The target is a lipocalin-like domain-containing protein from Filimonas, possibly just one domain of it.

Target sequence: MSVKKRLFTWMGIAAMGSFAFYACSKEEETTNGLEVYSQSVLGRWNVVYQGQFNNTDTTRDTIVGTDADFMDFGKNDTVMSNTILFGEDTSPFTILNVQRFLIGADTVHNASLVSGMLNLYIRQPLTDSTYTQWWVDLKKAD

The starting design is a 77-residue minibinder: QLDFAETQEALEAIHDYLEKRKKYDNVFFRIEEEDGKQYVYISIDGVIVLEFELEELLEEYEELGGDIDKLMEKLLQ

A model of the two together, with the target as the first chain:
Amino acid sequence: MSVKKRLFTWMGIAAMGSFAFYACSKEEETTNGLEVYSQSVLGRWNVVYQGQFNNTDTTRDTIVGTDADFMDFGKNDTVMSNTILFGEDTSPFTILNVQRFLIGADTVHNASLVSGMLNLYIRQPLTDSTYTQWWVDLKKAD
Amino acid sequence: QLDFAETQEALEAIHDYLEKRKKYDNVFFRIEEEDGKQYVYISIDGVIVLEFELEELLEEYEELGGDIDKLMEKLLQ
């Protein structure tokens, strides 16, 4: 029996405070990647799952998306949406980097964009070690 | 070392493995930063099932020469 369990098997979910990365960075190498990323975000996305999570609760309430649930990132820098994040909303948006969007006045965490699957969330700290998080799992429409 | 293109290649390979070989649906990735380190969380059907430090994941993927089978064998064990 092999017992070479790897360093990747540890299960730690670090408590996340309001931790913002505001470094001035050189954008030259990441600019090409950000442009490709930004183009991949444009368009209509269907909500597959969405929900609310509190890190003190091991139970998750997952809501299956319906035909009414979507996000549509327009070329006019306006996102139209109907999601748990904002309800029915139309707001300007800016993609700051591959991890952060501004939508209206809110900072939205861009968790990933992989193979036409996009995860977004908003985290609201409650205490130094607890938070509530609203999230959506989006699948690219056409 | 953590440029966007290299990260995308590794995550796309992981996504394809989970979706096409393991037949999971709704595979999503979440990258979160804490104390200057980036962590990758992988969810399946809305449930986080795996987490790794991104730099370590990319180093292992490179050391394995992009062999997704060997990488996933390590990640799932």

The site lies mainly on the target's strands. The binder's first helix rests against target V98 and V114, while its first strand runs past target S112, M117, N119, Y121 and R123. All structures and effects on binding here are computed, not measured. Each step mutates the incumbent, the best binder so far.

## Step 1: I31V, E33D

With I31V and E33D present, the binder's hold on the target is predicted to stay about the same. Binder I31 only grazes target N110 and A111, whereas V31 makes a backbone hydrogen bond with A111. Binder position 33 trades packing on target F21 for a backbone hydrogen bond to R123. The pose is different but no better, so the starting design stays.

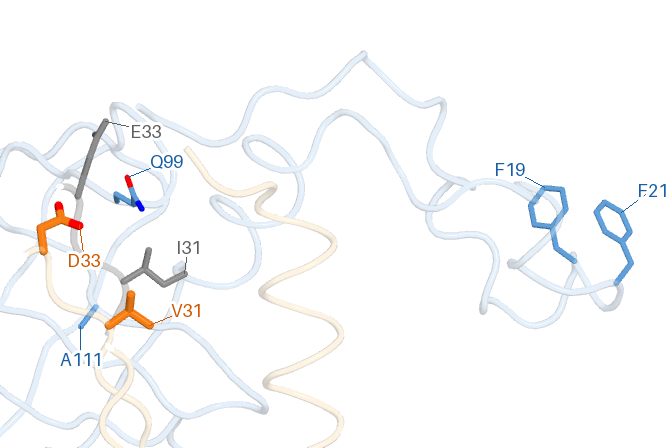
E33D and I31V near target F21, Q99 and A111, with old side chains gray, new ones orange and target residues blue. Each close-up shows one of several predicted models, with close polar atoms joined by dashes; only those that persist from model to model count as bonds in the text.

## Step 2: F28Y, F29M

Introduced into this binder, F28Y and F29M are a predicted setback. In the incumbent, F28 lies against target M117, D137 and L138, and F29 against target V114. The variant has no reliable pose and is dropped. An added hydroxyl or a lost ring may suit these largely nonpolar patches poorly.

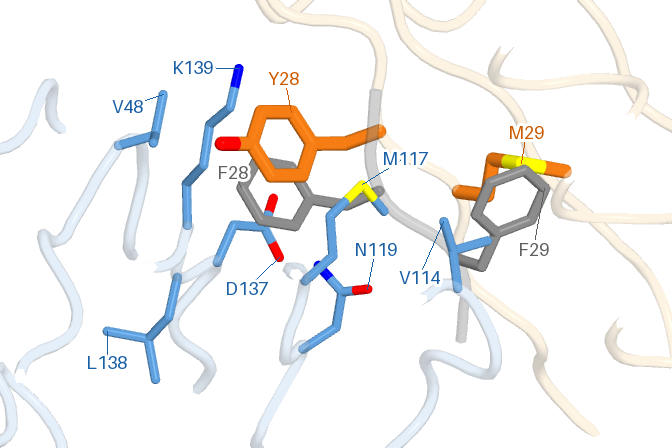
F28Y and F29M with target V114, M117, D137 and L138.

## Step 3: L2Y, F4Y, E55D

The L2Y, F4Y, E55D variant is modelled as a stronger binder than the incumbent. Binder L2 has no lasting contact, but in the shifted pose Y2 rests on target V98 and Q99. Binder Y4, in the first helix, keeps target V98 and adds Y37. Position 55, in the binder's second helix, stays off the interface, so the tyrosines' added packing is the likelier cause. All three mutations carry forward.

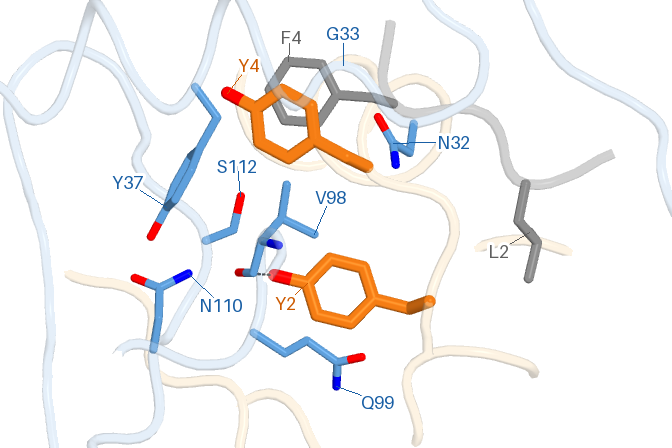
F4Y and L2Y with target Y37, V98 and Q99.

## Step 4: Y2I, V27I, F28N

With Y2I, V27I and F28N in place, the binder's hold is expected to loosen sharply. The variant cannot be placed with confidence. Binder V27 only brushes target M117, but Y2 covers target V98 and Q99, and F28 covers target V48, M117, D137 and L138. Losing those rings probably matters most, as small, polar asparagine cannot pack like phenylalanine. The incumbent stays.

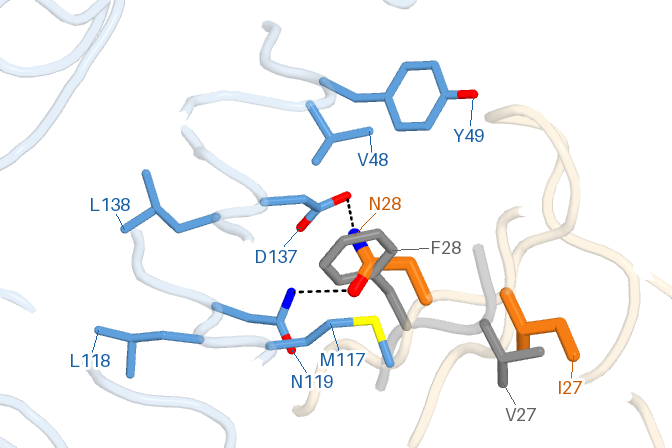
F28N and V27I with target V48, M117, D137 and L138.

## Step 5: E12R, E33A

Together, E12R and E33A are a setback for computed binding and are discarded. In the incumbent, E12 on the first helix skims target V114 and S115, and E33 has no steady partner. No dependable pose emerges, and these sparse contacts do not explain the loss.

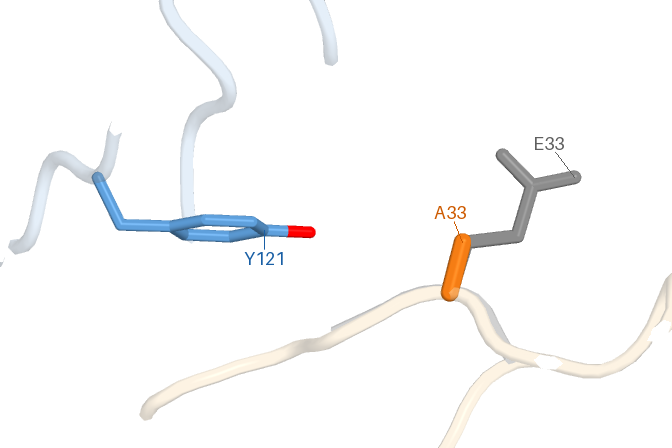
E33A near target Y121, with the variant laid onto the earlier design's pose.

## Step 6: Q1S, D3Q

The Q1S, D3Q variant is about level with the incumbent in predicted binding. The pose shifts, but binder position 1 still only grazes target Q99, and position 3 still has no stable contact. These polar exchanges at the terminus seem to matter little, and neither is kept.

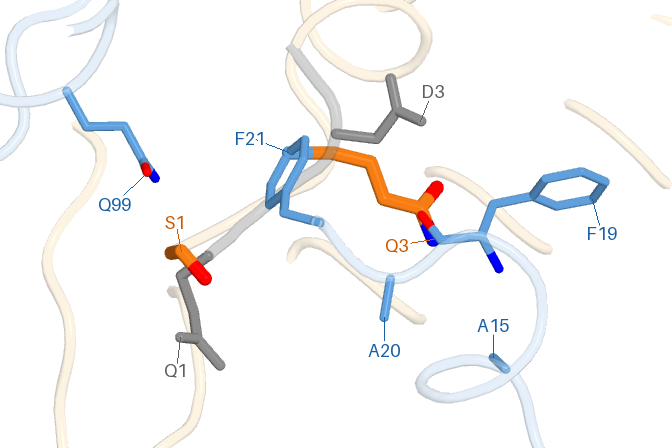
Q1S and D3Q near target F19, F21 and Q99, with the old binder laid onto the new pose.

## Step 7: F29A, R30G

Given F29A and R30G, the binder's hold is predicted to loosen. Binder F29 leans on target V114, and R30 on target A111. Trimming both removes that packing, and glycine may also make the first strand too flexible. The variant's placement is uncertain, and the incumbent stands.

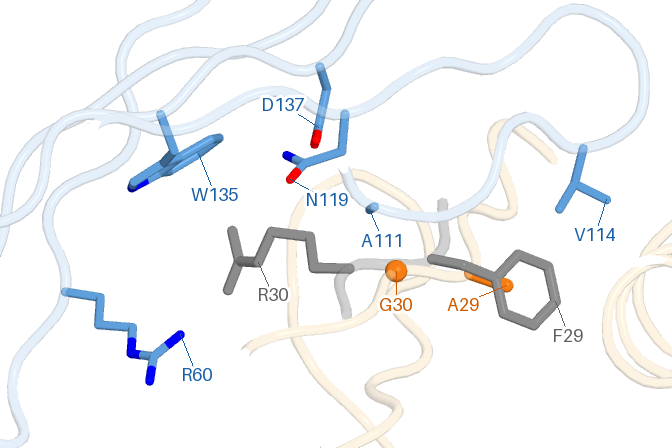
F29A and R30G near target A111, V114 and N119, with the variant laid onto the earlier design's pose.

## Step 8: H15N, N26F, E34M

In this binder, H15N, N26F and E34M are roughly neutral for modelled binding. Binder N15 keeps target V114 and hydrogen-bonds to S115. Binder loop position 26 leaves target Y49 for V48, M117 and K139, while position 34 stays unengaged. As the pose shifts, binder R30 gains packing on target W135 and a salt bridge with D137. The new contacts bring no clear advantage, and nothing carries forward.

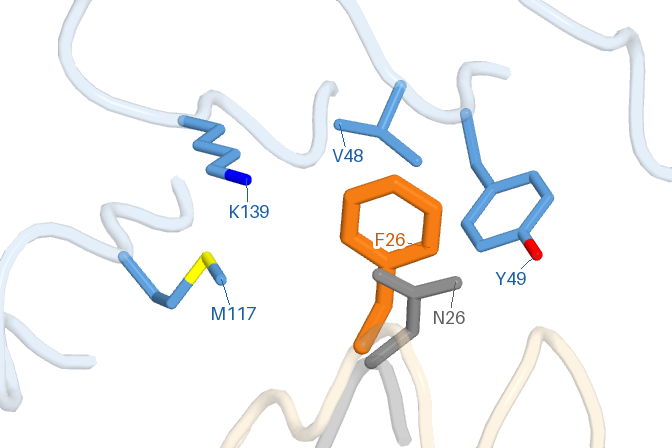
N26F with target V48, Y49, M117 and K139.

## Step 9: E62M, G66A

The E62M, G66A variant is expected to bind much like the incumbent, which stays. Neither position, in the binder's second helix and a loop respectively, engages the target before or after. A shift in pose parts binder Y2 from target Q99 and binder Y4 from target Y37, at no evident cost.

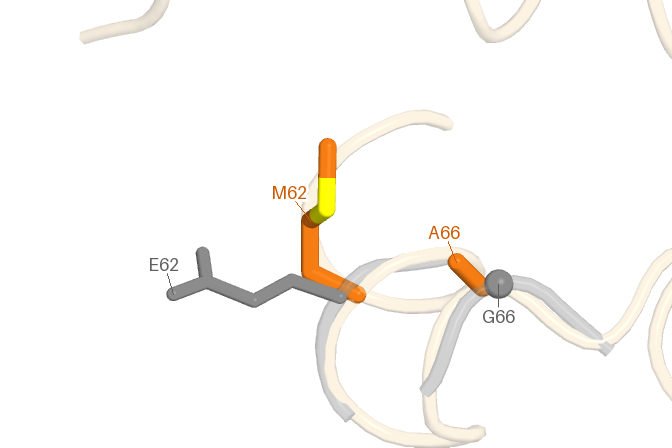
E62M and G66A, with the old binder laid onto the new pose and no target residue near enough to draw.

## Step 10: Q1L, R30Q

Provided Q1L and R30Q are present, the binder's hold is predicted to tighten greatly. Where binder R30 rests on target A111, Q30 hydrogen-bonds to target N119 and Q133 and lies against N119 and Y121. A neutral amide both donates and accepts hydrogen bonds, which plausibly suits this polar patch. Binder L1 also settles onto target Q99, so the credit cannot be divided.

In the shifted pose, binder I31 and G46 make backbone hydrogen bonds to target S112 and R60 respectively, and binder E34 forms a salt bridge with target R123. Binder H15 leaves target V114. This variant becomes the incumbent.

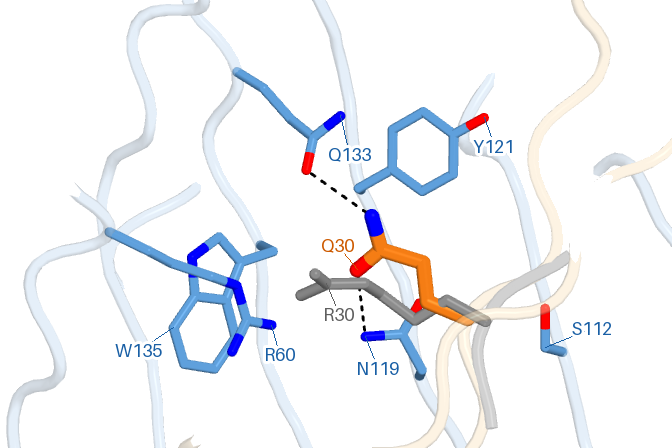
R30Q near target N119, Y121 and Q133, with the old binder laid onto the new pose.

## Step 11: F29L, Q38Y

Introduced together, F29L and Q38Y are a large predicted setback. Binder L29 makes a backbone hydrogen bond to target S112 but lacks the ring's packing on V114. On the binder's second strand, Y38 forfeits glutamine's hydrogen bond to target Q99. Binder Q30 also loses target Y121 and Q133, suggesting that the disturbance spreads along the first strand. Both mutations are dropped.

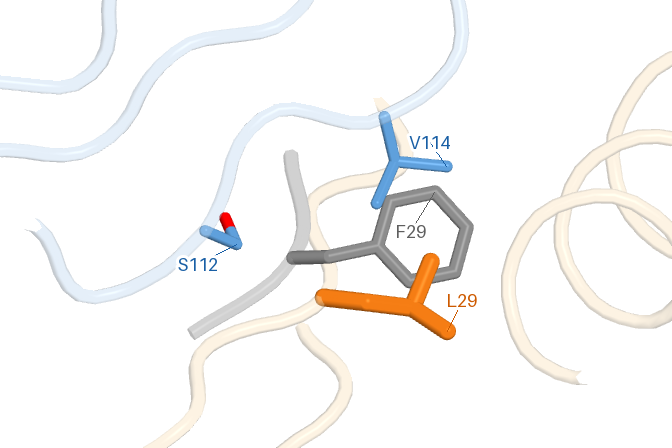
F29L with target S112 and V114.

## Step 12: Q30E, S43R

The Q30E, S43R variant is computed to bind far more weakly than the incumbent and is set aside. Binder S43, on the second strand, hardly reaches target D137, while R43 forms a salt bridge with it and lies on W135. Binder E30 keeps the hydrogen bond to target Q133 but loses the one to N119, along with packing on Y121. A carboxylate may be a poor substitute for the amide, though arginine could share the blame. Binder G46 and I48 also lose target R60.

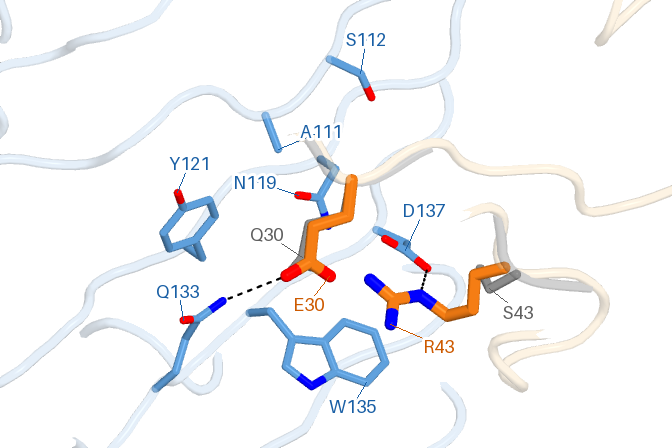
Q30E and S43R with target N119, Y121, Q133, W135 and D137.

## Step 13: F28L, Q38H

With F28L and Q38H present, the binder's modelled hold loosens greatly. No trustworthy pose remains. Leucine is nonpolar but may not fill the space that binder F28 occupies among target V48, M117, D137 and L138. Histidine may also miss the hydrogen bond from binder Q38 to target Q99. The incumbent is unchanged.

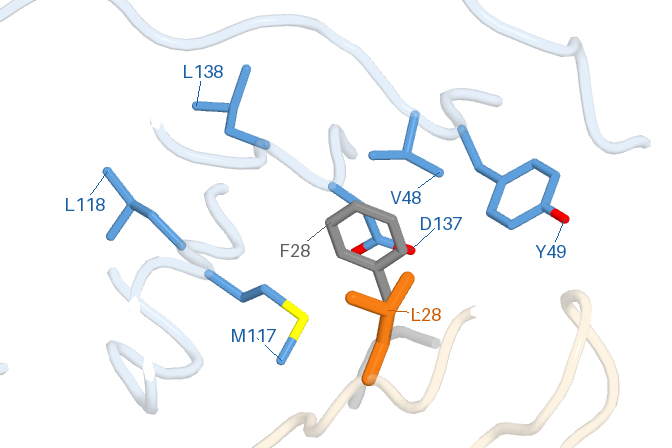
F28L with target V48, M117, D137 and L138.

## Step 14: L1A, E12N, Q30M

In combination, L1A, E12N and Q30M are a major setback for predicted binding and are rejected. The variant finds no convincing pose. Methionine cannot reproduce the hydrogen bonds from binder Q30 to target N119 and Q133, a plausible cause. Alanine also offers target Q99 less surface than leucine, while binder E12 has only glancing contacts to lose.

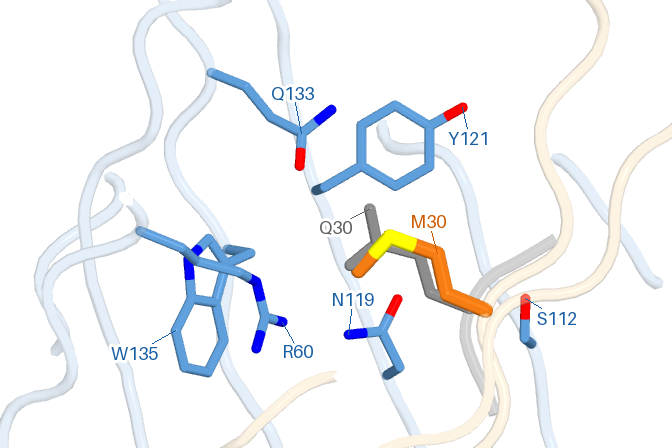
Q30M near target N119, Y121 and Q133, with the variant laid onto the earlier design's pose.

## Step 15: L1S, S43K

The L1S, S43K variant is predicted to be a stronger binder than the incumbent. Binder S1 gives up target Q99, but K43 lies on target W135 and forms a salt bridge with D137. Lysine's hydrocarbon stem and charged tip suit an aromatic ring beside an acid, and probably explain the gain. Unlike in step 12, the positive charge arrives with binder Q30 intact.

The pose shifts, bringing binder Y2 onto target V98 and binder F28 onto target L118. The backbone bond to target S112 passes from binder I31 to F29, and the links from binder E34 and G46 to target R123 and R60 lapse. Both mutations carry forward.

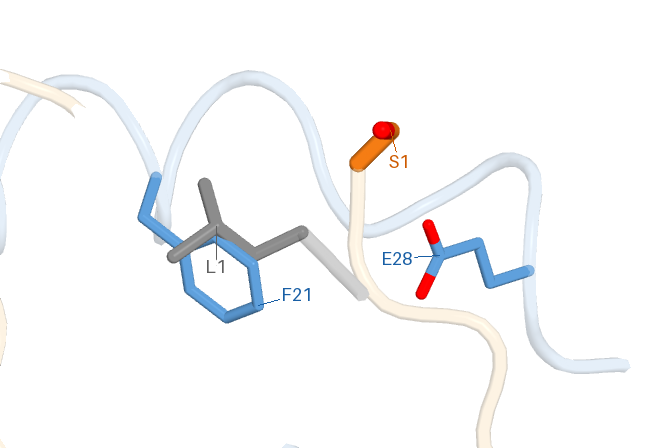
L1S near target F21 and E28, with the old binder laid onto the new pose.

## Step 16: F29Y, Q30R, L50V

Given F29Y, Q30R and L50V, the binder's hold is expected to loosen greatly. Binder Y29 retains target S112 and V114, and V50 on the third strand loses only a faint contact with target R6. Binder R30, however, abandons target N119, Y121 and Q133 and sits near the like charge of target R60. That makes it the likeliest cause, and the incumbent stays.

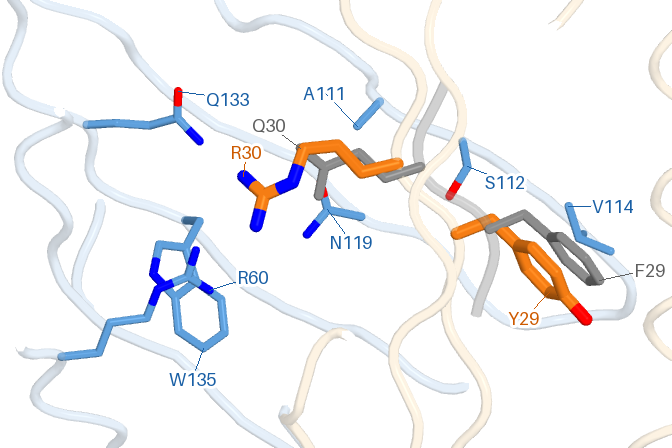
Q30R and F29Y with target R60, V114, N119 and Q133.

## Step 17: K43V, G46Y

Introduced into this binder, K43V and G46Y are a large setback for computed binding. Short, uncharged V43 reaches neither target W135 nor D137. In a binder loop, Y46 leans on target T62 in place of glycine's backbone hydrogen bond. Binder Y2 also loses target V98, and binder Q30 loses target Y121 and Q133. Either mutation could be responsible, and neither is kept.

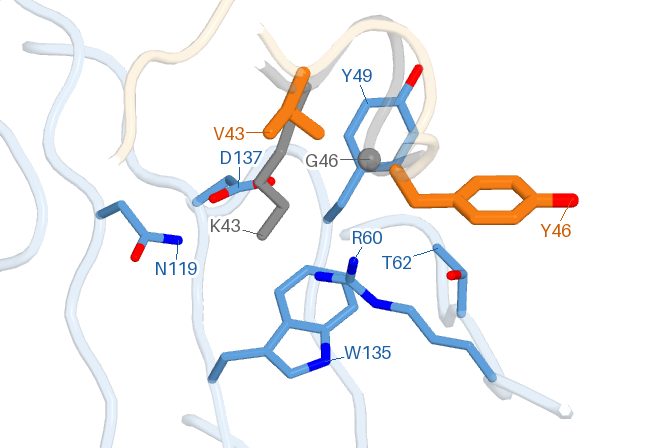
G46Y and K43V with target T62, W135 and D137.

## The final design

The best design comes from step 15 and is predicted to bind far better than the start, from which it differs by Q1S, L2Y, F4Y, R30Q, S43K and E55D.

Final sequence: SYDYAETQEALEAIHDYLEKRKKYDNVFFQIEEEDGKQYVYIKIDGVIVLEFELDELLEEYEELGGDIDKLMEKLLQ

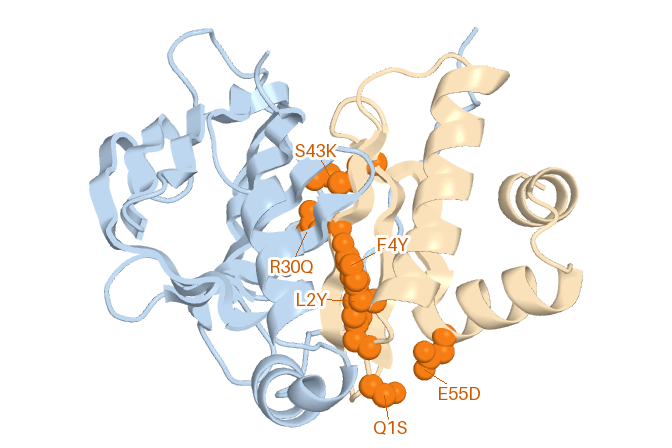
The whole final complex, with the target pale blue, the binder pale orange and side chains that differ from the start as orange spheres.

## What the target wants

Every step combines mutations, so preferences at single positions are inferred. The predictions favor a binder whose first strand carries phenylalanine at 28, against target V48, M117 and L138, and an aromatic ring at 29, against target V114. Beside them, they favor glutamine at 30 for target N119, Y121 and Q133.

Around this core, they favor lysine at binder position 43 for target W135 and D137, and tyrosines at binder positions 2 and 4 around target V98. Binder Q38 and G46, which hydrogen-bond to target Q99 and T62, appear worth keeping.

The predictions disfavor replacing binder F28, removing the ring at 29, or putting a charged or nonpolar residue at 30. Mutations at binder positions off the interface, such as 3, 62 and 66, offer little predicted gain.